# A nanobody at the surface of HypA

The starting design is a nanobody (VHH) directed at HypA, a hydrogenase maturation nickel metallochaperone from a Hadesarchaea archaeon. All structures and binding outcomes here are a model's in silico predictions, not measurements.

Target sequence: MHEVKLVKELVEKALNIVKENQAKRVKKIFVKIGANSHLTPENFSHLFKEFSKATILEPAEIVISPAQEEGLILESLEMEI

Starting nanobody: QVQLQESGGGLVQAGGSLRLSCAASGSSISEYDVTWYRQAPGKQREWVATMMTGGQKIYASSVEGRFTLSRDNAKNTVYLQMNSLKPEDTAVYYCNLDEDDADYWGQGTQVTVSS

Modelled complex:
């Protein structure tokens, strides 16, 4: 499993959601990390911030919780329309 | 068929350096994202660093500034230069080549950092 690509794809998903909703600000990003992930929450946040630089996502707070499922899951976004 | 061989591990004092090699055969290593993972006894395997096919290098926060990726295409090898080693870097280090549906792993090389 290539965690770096998964995080990059997750950022792209979040950006698409923002665009579809015409959001003006993203306050929080809720993410679940599967128990079999090779990423710690710290490393996930680091990667997410690297891929979200210069985007509307950059200032958002990242909220991470564990998941029973495999992989990385974009749970929800807290946005201002 | 791609085969990988990690090498360069060993015993080193804290503050020391090691260079790990991931040598590939059967395909050009430049066609893959190359990732180093490590696994300490009793812990989950964790991501350390990735060199993407486009050349971008990304590091785990715990190793950034201390570890450096490089590639020698003529030798079909990716290197992980590990400087300022700490006891918490002690682990078996694995190299992984990944492209869509292809996923190749080496057998690992042991790194032990003593205080």
């Amino acid at each position: 499993m290539h965690e770096v690509k998964l995080v990059k794809e997750l950022v792209e998903k979040a950006l698409n959601i923002v665009k579809e909703n015409q959001a003006k600000r993203v306050k929080k990003i809720f993410v679940k990390i599967g128990a079999n992930s090779h990423l710690t929450p710290e490393n996930f946040s680091h990667l997410f911030k690297e891929f979200s630089k210069a985007t509307i996502l950059e200032p958002a707070e990242i909220v991470i919780s564990p998941a029973q499922e495999e992989g990385l899951i974009l749970e929800s976004l807290e946005m201002e329309i | 068929q791609v085969q990988l061989q990690e090498s360069g591990g060993g015993l080193v004092q804290a503050g020391g350096s090691l260079r790990l090699s991931c040598a590939a055969s059967g395909s050009s290593i430049s066609e893959y994202d190359v990732t180093w993972y490590r696994q300490a006894p009793g812990k989950q395997r964790e991501w350390v660093a990735t060199m993407m096919t486009g050349g971008q290098k990304i590091y785990a926060s715990s190793v950034e500034g201390r570890f450096t990726l490089s590639r020698d295409n003529a030798k079909n090898t990716v290197y992980l230069q590990m400087n300022s080693l700490k006891p918490e870097d002690t682990a078996v280090y694995y190299c992984n080549l990944d492209e869509d549906d292809a996923d190749y792993w080496g057998q690992g090389t042991q790194v032990t950092v003593s205080s």

Numbering runs sequentially along each chain, without an antibody scheme. The nanobody engages HypA with its framework as well as its CDR loops. Framework W47 lies against target V4, L39, N43 and L47 and shares a backbone hydrogen bond with target H38, which binder Y37 and R45 also touch. Binder Y37, S61 and E64 hydrogen-bond to target E3, E42 and H46, respectively.

In CDR2, T50 meets target V4, I58 rests on target L47 and F51, and the Y59 backbone bonds to target H46. D33 of CDR1 and D98 of CDR3 both contact target H2, with D33 forming a hydrogen bond.

## Around target H2 and V4

Given T50I, D98M and D103G, the model expects essentially unaltered binding, and the start remains the working design. Isoleucine, branched like threonine, still meets target V4, while M98 leaves target H2 and G103 gives up a faint touch on target M1. Hydrogen bonds from binder Y37 to target E3 and binder E64 to target H46 also lapse. The contacts do not explain why these losses are tolerated.

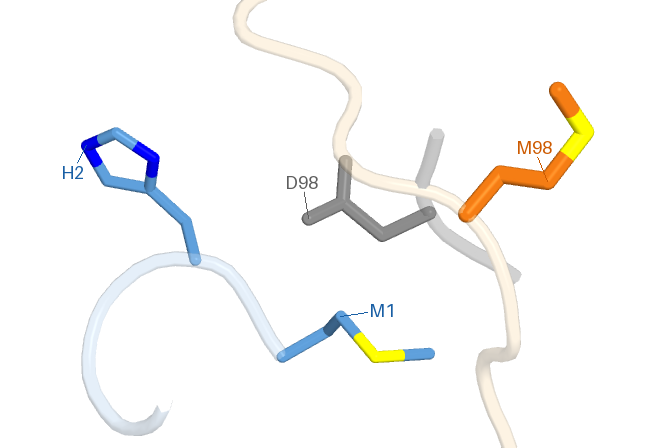
D98M beside target M1 and H2, with the old side chain gray, the new one orange and target residues blue. The close-ups each come from a single predicted structure, whose polar contacts are dashed; some don't hold up in repeat predictions, and the text doesn't count them.

Assessment of D33Q, M52F and D100F places predicted binding far below that of the working design. No reliable pose emerges, so the new contacts are unknown. Glutamine removes the charge beside target H2, while bulky rings replace residues that only grazed target V4 and K8 (M52) and K5 (D100). Any of these could be responsible.

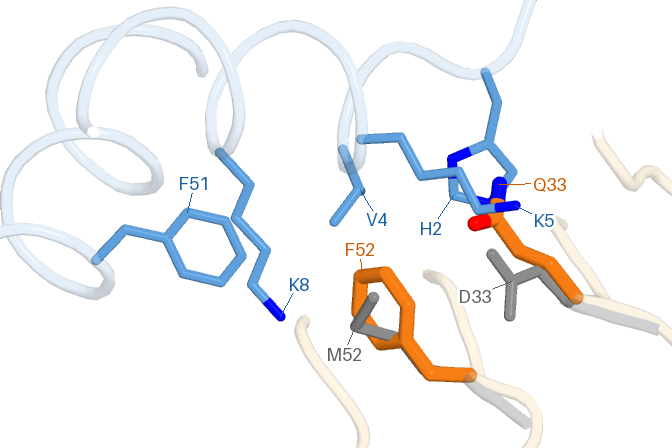
M52F and D33Q laid onto the earlier pose, near target H2, V4, K5, K8 and F51.

Applied to the working design, D33E, T50V and D98A strongly disfavor predicted binding, and the nanobody's placement becomes uncertain. Glutamate keeps the charge but may be too long for the bond to target H2. Valine removes a hydroxyl beside target V4, and alanine removes the second acid near H2.

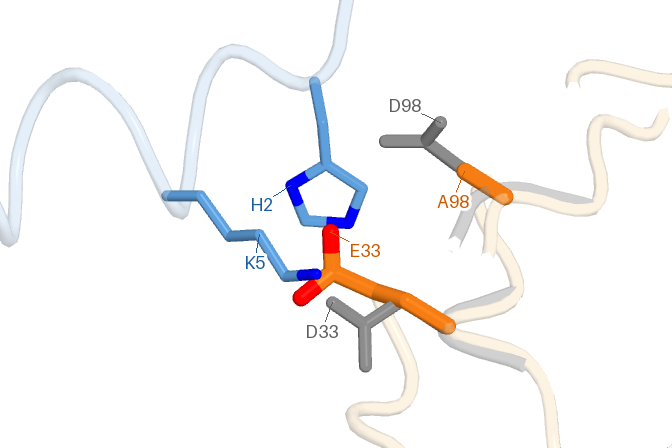
D33E and D98A superposed on the earlier pose, beside target H2 and K5.

## CDR2 and the patch at target L47 and F51

With D33H, M52T and I58Y, the model expects greatly diminished binding and finds no dependable pose. Tyrosine may crowd target L47 and F51, where isoleucine fitted, but the variant also shortens residue 52 and replaces the acidic partner of target H2.

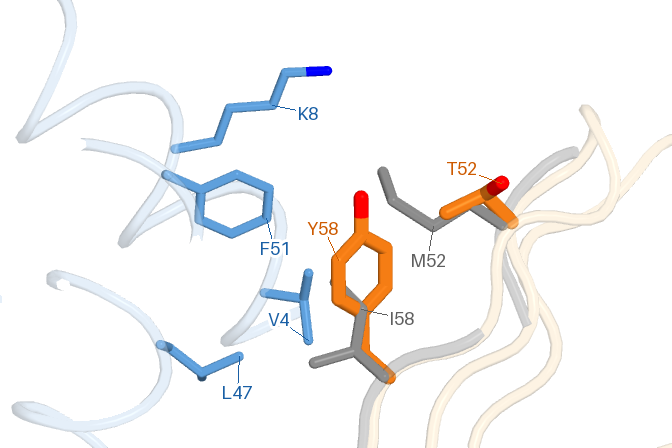
I58Y and M52T laid onto the earlier pose, with target V4, K8, L47 and F51.

The prediction for M52W, I58W and Y59S falls far below the working design, again without a trustworthy pose. Binder D33 is intact, so CDR2 changes suffice for such a drop. Two tryptophans may be too large for the surface around target V4, L47 and F51, or serine may support the backbone bond to target H46 less well.

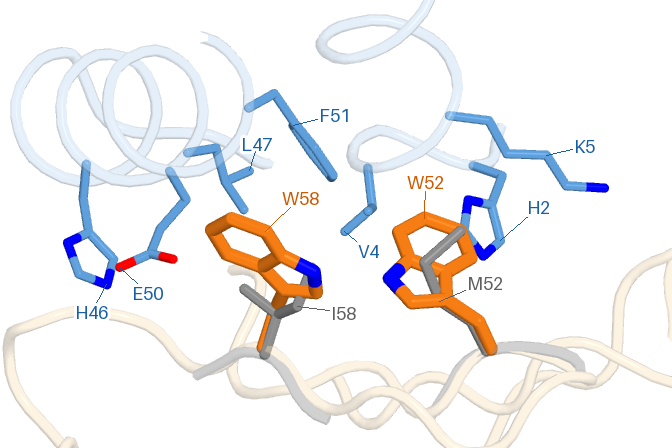
I58W and M52W superposed on the earlier pose, near target residues including V4, L47 and F51.

Together, I29V, G54D and I58L favor predicted binding, and this variant becomes the working design. Leucine keeps isoleucine's contacts with target L47 and F51 and also reaches E50. It has the same volume but branches farther from the backbone, which may suit this helical surface. Positions 29 and 54 make no lasting target contact before or after, though indirect contributions remain possible.

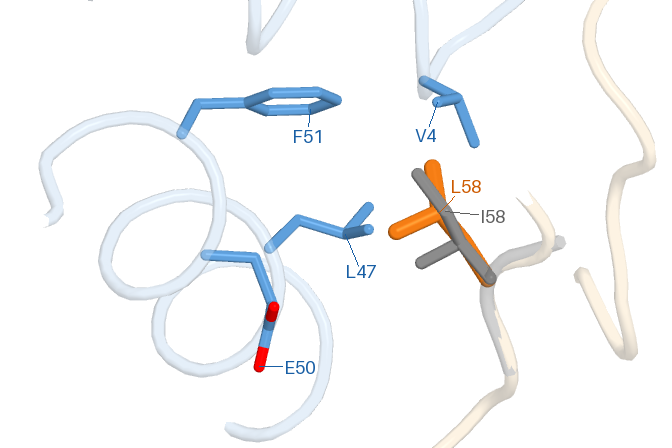
I58L among target V4, L47, E50 and F51.

## The loops around the target's N-terminus

Given D33Q and D98E, expected binding is greatly diminished, and the model cannot place the nanobody with confidence. In the working design both aspartates hydrogen-bond to target H2, D98 to its backbone. Each mutation lengthens a side chain, suggesting that reach may matter here alongside charge.

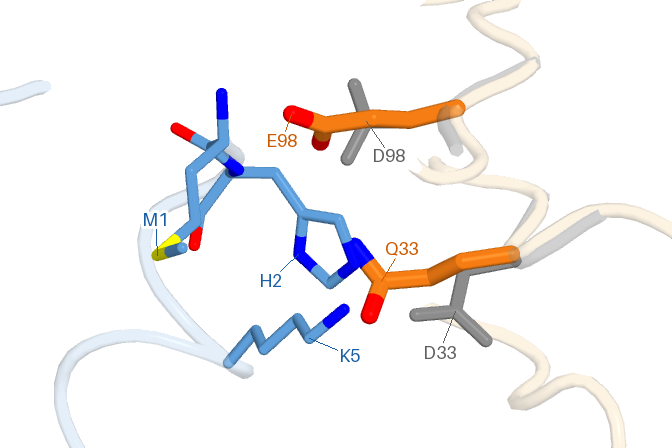
D33Q and D98E laid onto the earlier pose, beside target M1, H2 and K5.

Modelling puts T35P, Y59D and D98I far below the working design. P35 sits more fully against target H2, and D59 keeps the backbone bond to target H46, although binder E64 loses its own bond there. I98 still touches target M1 and H2, but its hydrocarbon side chain cannot hydrogen-bond. Proline may also distort its strand.

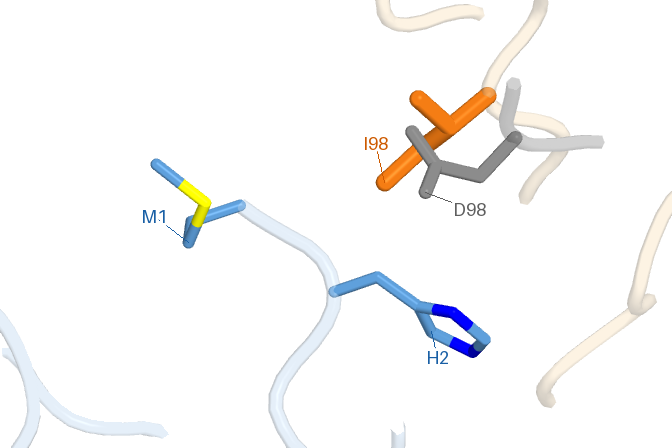
D98I next to target M1 and H2.

Introduced into the working design, T50M, Q56L and Y59L disfavor predicted binding. The longer M50 reaches target K5 as well as V4, while both leucines preserve the earlier contacts. Binder D98 gains a salt bridge to K5, but framework Y37 loses its bond to target E3 and R45 leaves target H38. These losses may outweigh the gains.

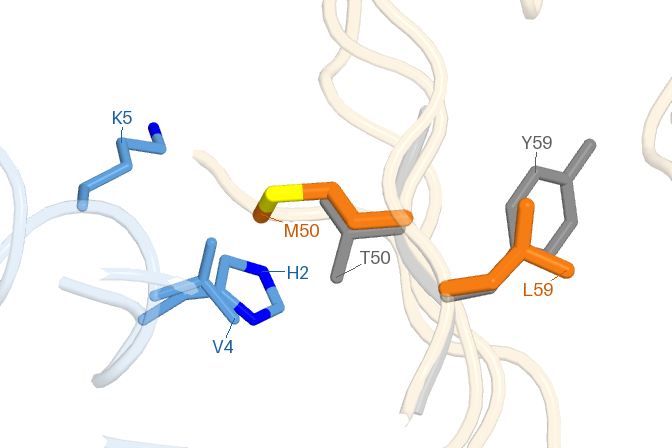
T50M and Y59L, with target H2, V4 and K5.

With S28P and E99D, the model expects improved binding, and both mutations join the working design. Neither position holds a steady target contact before or after, so direct contacts offer no explanation. Proline may restrict CDR1, and the shorter acid may adjust CDR3.

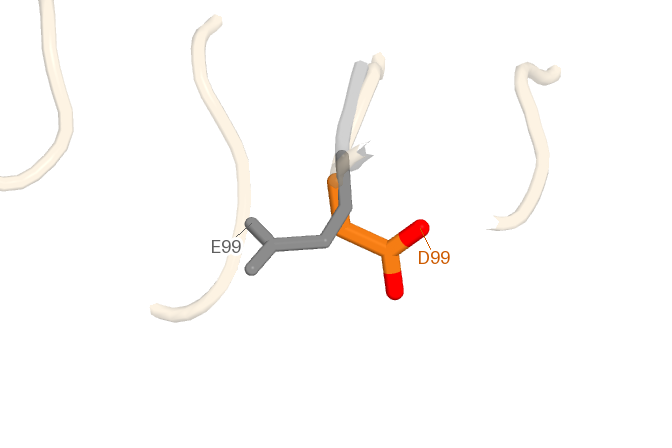
E99D, with no target residue near enough to be drawn.

Evaluation of Q56E and D98E places predicted binding below that of the new working design. E56 still grazes target F51 and now also K8. E98 stays against target M1 and H2, but its hydrogen bond moves from the backbone of M1 to that of H2, and binder Y37 loses its bond to target E3. The longer acid may fit the terminus less comfortably.

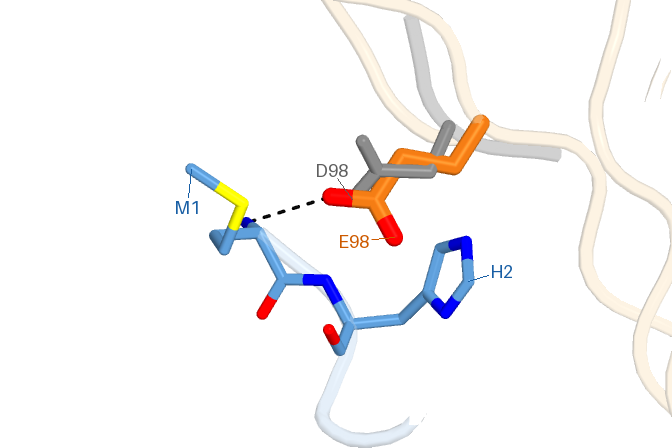
D98E beside target M1 and H2.

Applied together, D33A, T35H and D98M strongly disfavor predicted binding. Alanine loses target H2, H35 meets target V4 instead of brushing H2, and M98 trades its bond to target M1 for contact with K5. The nanobody shifts, and its R45 leaves target H38. Since D98M appeared in a neutral variant earlier, the other mutations are likelier causes, although the background differs.

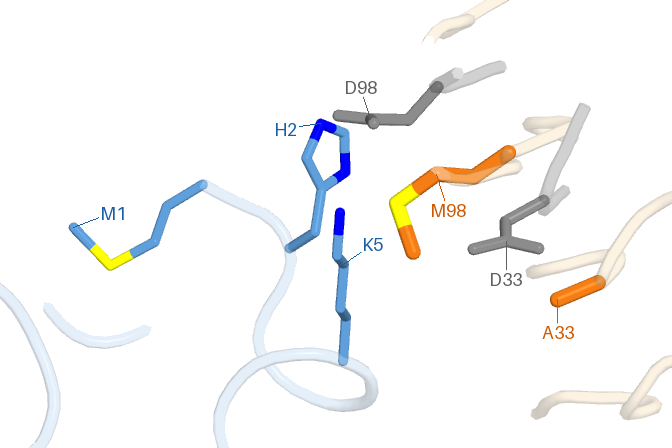
D98M and D33A near target M1, H2 and K5.

Given T50H, Q56M and D98F, the model expects much weaker binding. H50 still meets target V4, while M56 loses a light touch on target F51. F98 lies against target H2 and K5 without the bond to M1, and binder D33 loses H2 altogether. The new rings may disturb the polar contacts around the terminus.

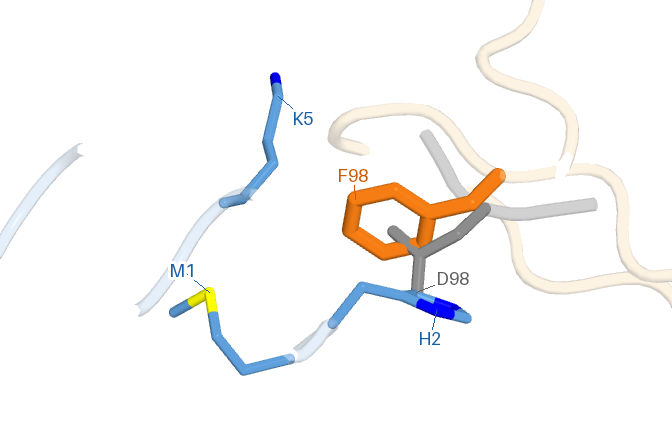
D98F with target M1, H2 and K5.

The computed ranking of D33Y, Y59K and D100R is far below the working design. Y33 leaves target H2 for K5, and R100 puts a positive charge where aspartate formed a salt bridge with that lysine. K59 keeps its backbone bond to target H46, but binder E64 loses its bond there. New contacts, from binder M52 to target F51 and a salt bridge from binder D98 to K5, apparently fail to compensate.

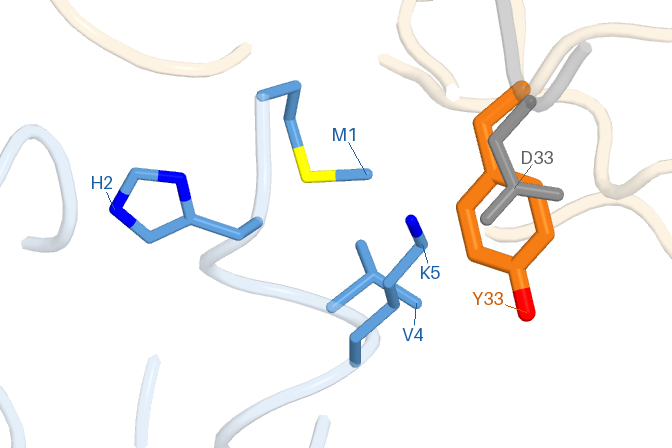
D33Y among target M1, H2, V4 and K5.

In the working design, Y59L and D98Y disfavor modelled binding. L59 retains the backbone bond to target H46. Y98 touches target H2 but gives up M1, and binder D33 loses its hydrogen bond to H2. As with phenylalanine, a ring at 98 may unsettle the neighboring aspartate.

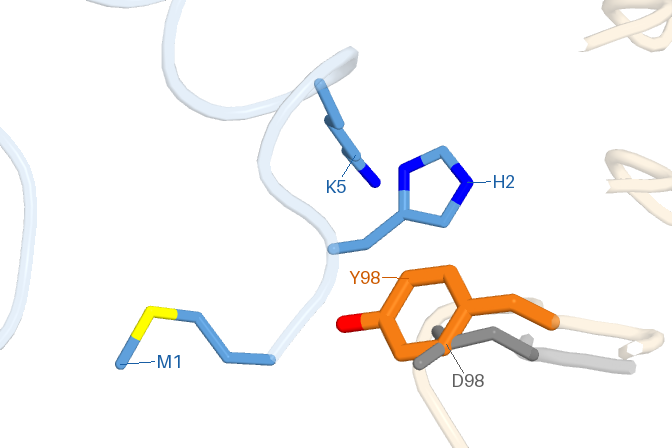
D98Y beside target M1, H2 and K5.

## Contacts at target K5 and E50

With Q56T and D100T, expected binding is diminished. T56 no longer brushes target F51, and neutral T100 loses both packing and the salt bridge with target K5. Binder D33 also parts from target H2. These polar losses plausibly matter more than the faint contact at 56.

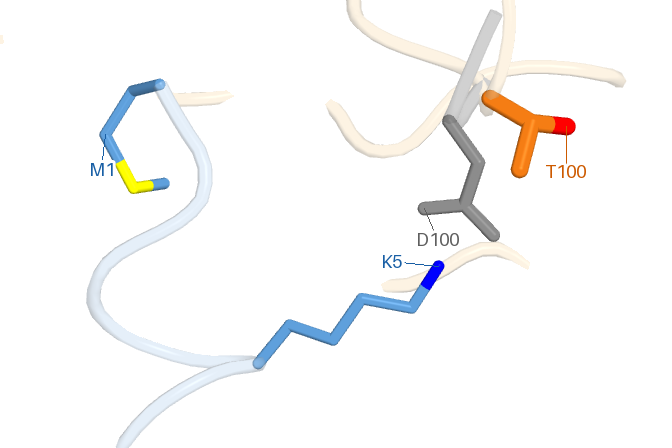
D100T near target M1 and K5.

Modelling places L58T and Y59F below the working design. Threonine still meets target L47 and F51 but no longer E50, while F59 preserves the backbone bond to target H46. Binder Y37 gains packing against target E3, and binder S61 gains hydrogen bonds to target E42 and N43. The smaller, polar T58 may nonetheless cover its patch too poorly, though the missing hydroxyl at 59 could contribute.

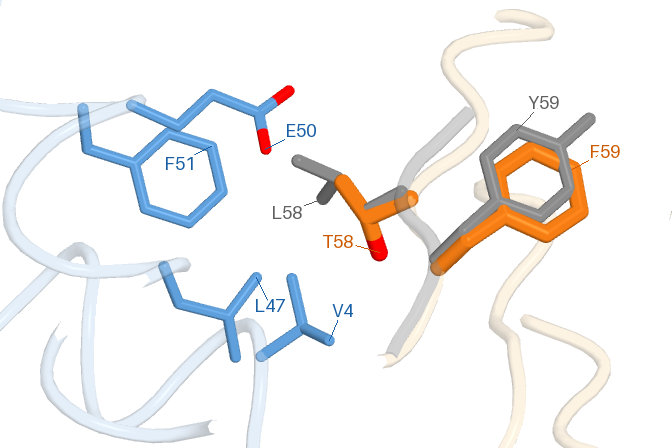
L58T and Y59F, with target V4, L47, E50 and F51.

## The interface as a whole

The best design carries S28P, I29V, G54D, I58L and E99D. Its predicted binding is far better than the start's, and its interface is modelled with moderate confidence.

Final nanobody: QVQLQESGGGLVQAGGSLRLSCAASGSPVSEYDVTWYRQAPGKQREWVATMMTDGQKLYASSVEGRFTLSRDNAKNTVYLQMNSLKPEDTAVYYCNLDDDDADYWGQGTQVTVSS

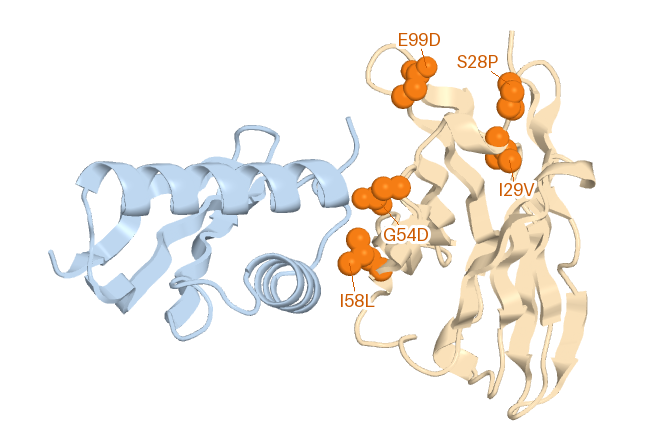
The final complex, with HypA pale blue, the nanobody pale orange and side chains that differ from the start as orange spheres.

Because every variant combines mutations, preferences at single positions are inferences. The predictions favor short acids facing the target's N-terminus: binder D33 at H2, D98 at M1 and H2, and D100 at K5. Every variant replacing D33 fares far worse, whereas D98 is replaced once without net cost.

In CDR2 they favor leucine at 58 against target L47, E50 and F51, a compact residue at 50 against target V4, and retention of Y59, although its bond uses only the backbone. Framework Y37, R45, W47, S61 and E64 carry much of the remaining interface, but alternatives there are untested. Binder P28, V29, D54 and D99 accompany the predicted gains without steady target contact. The predictions argue against bulky rings at 50, 52, 58 or 98, against lengthening the aspartates at 33 and 98, and against removing the negative charge opposite target K5.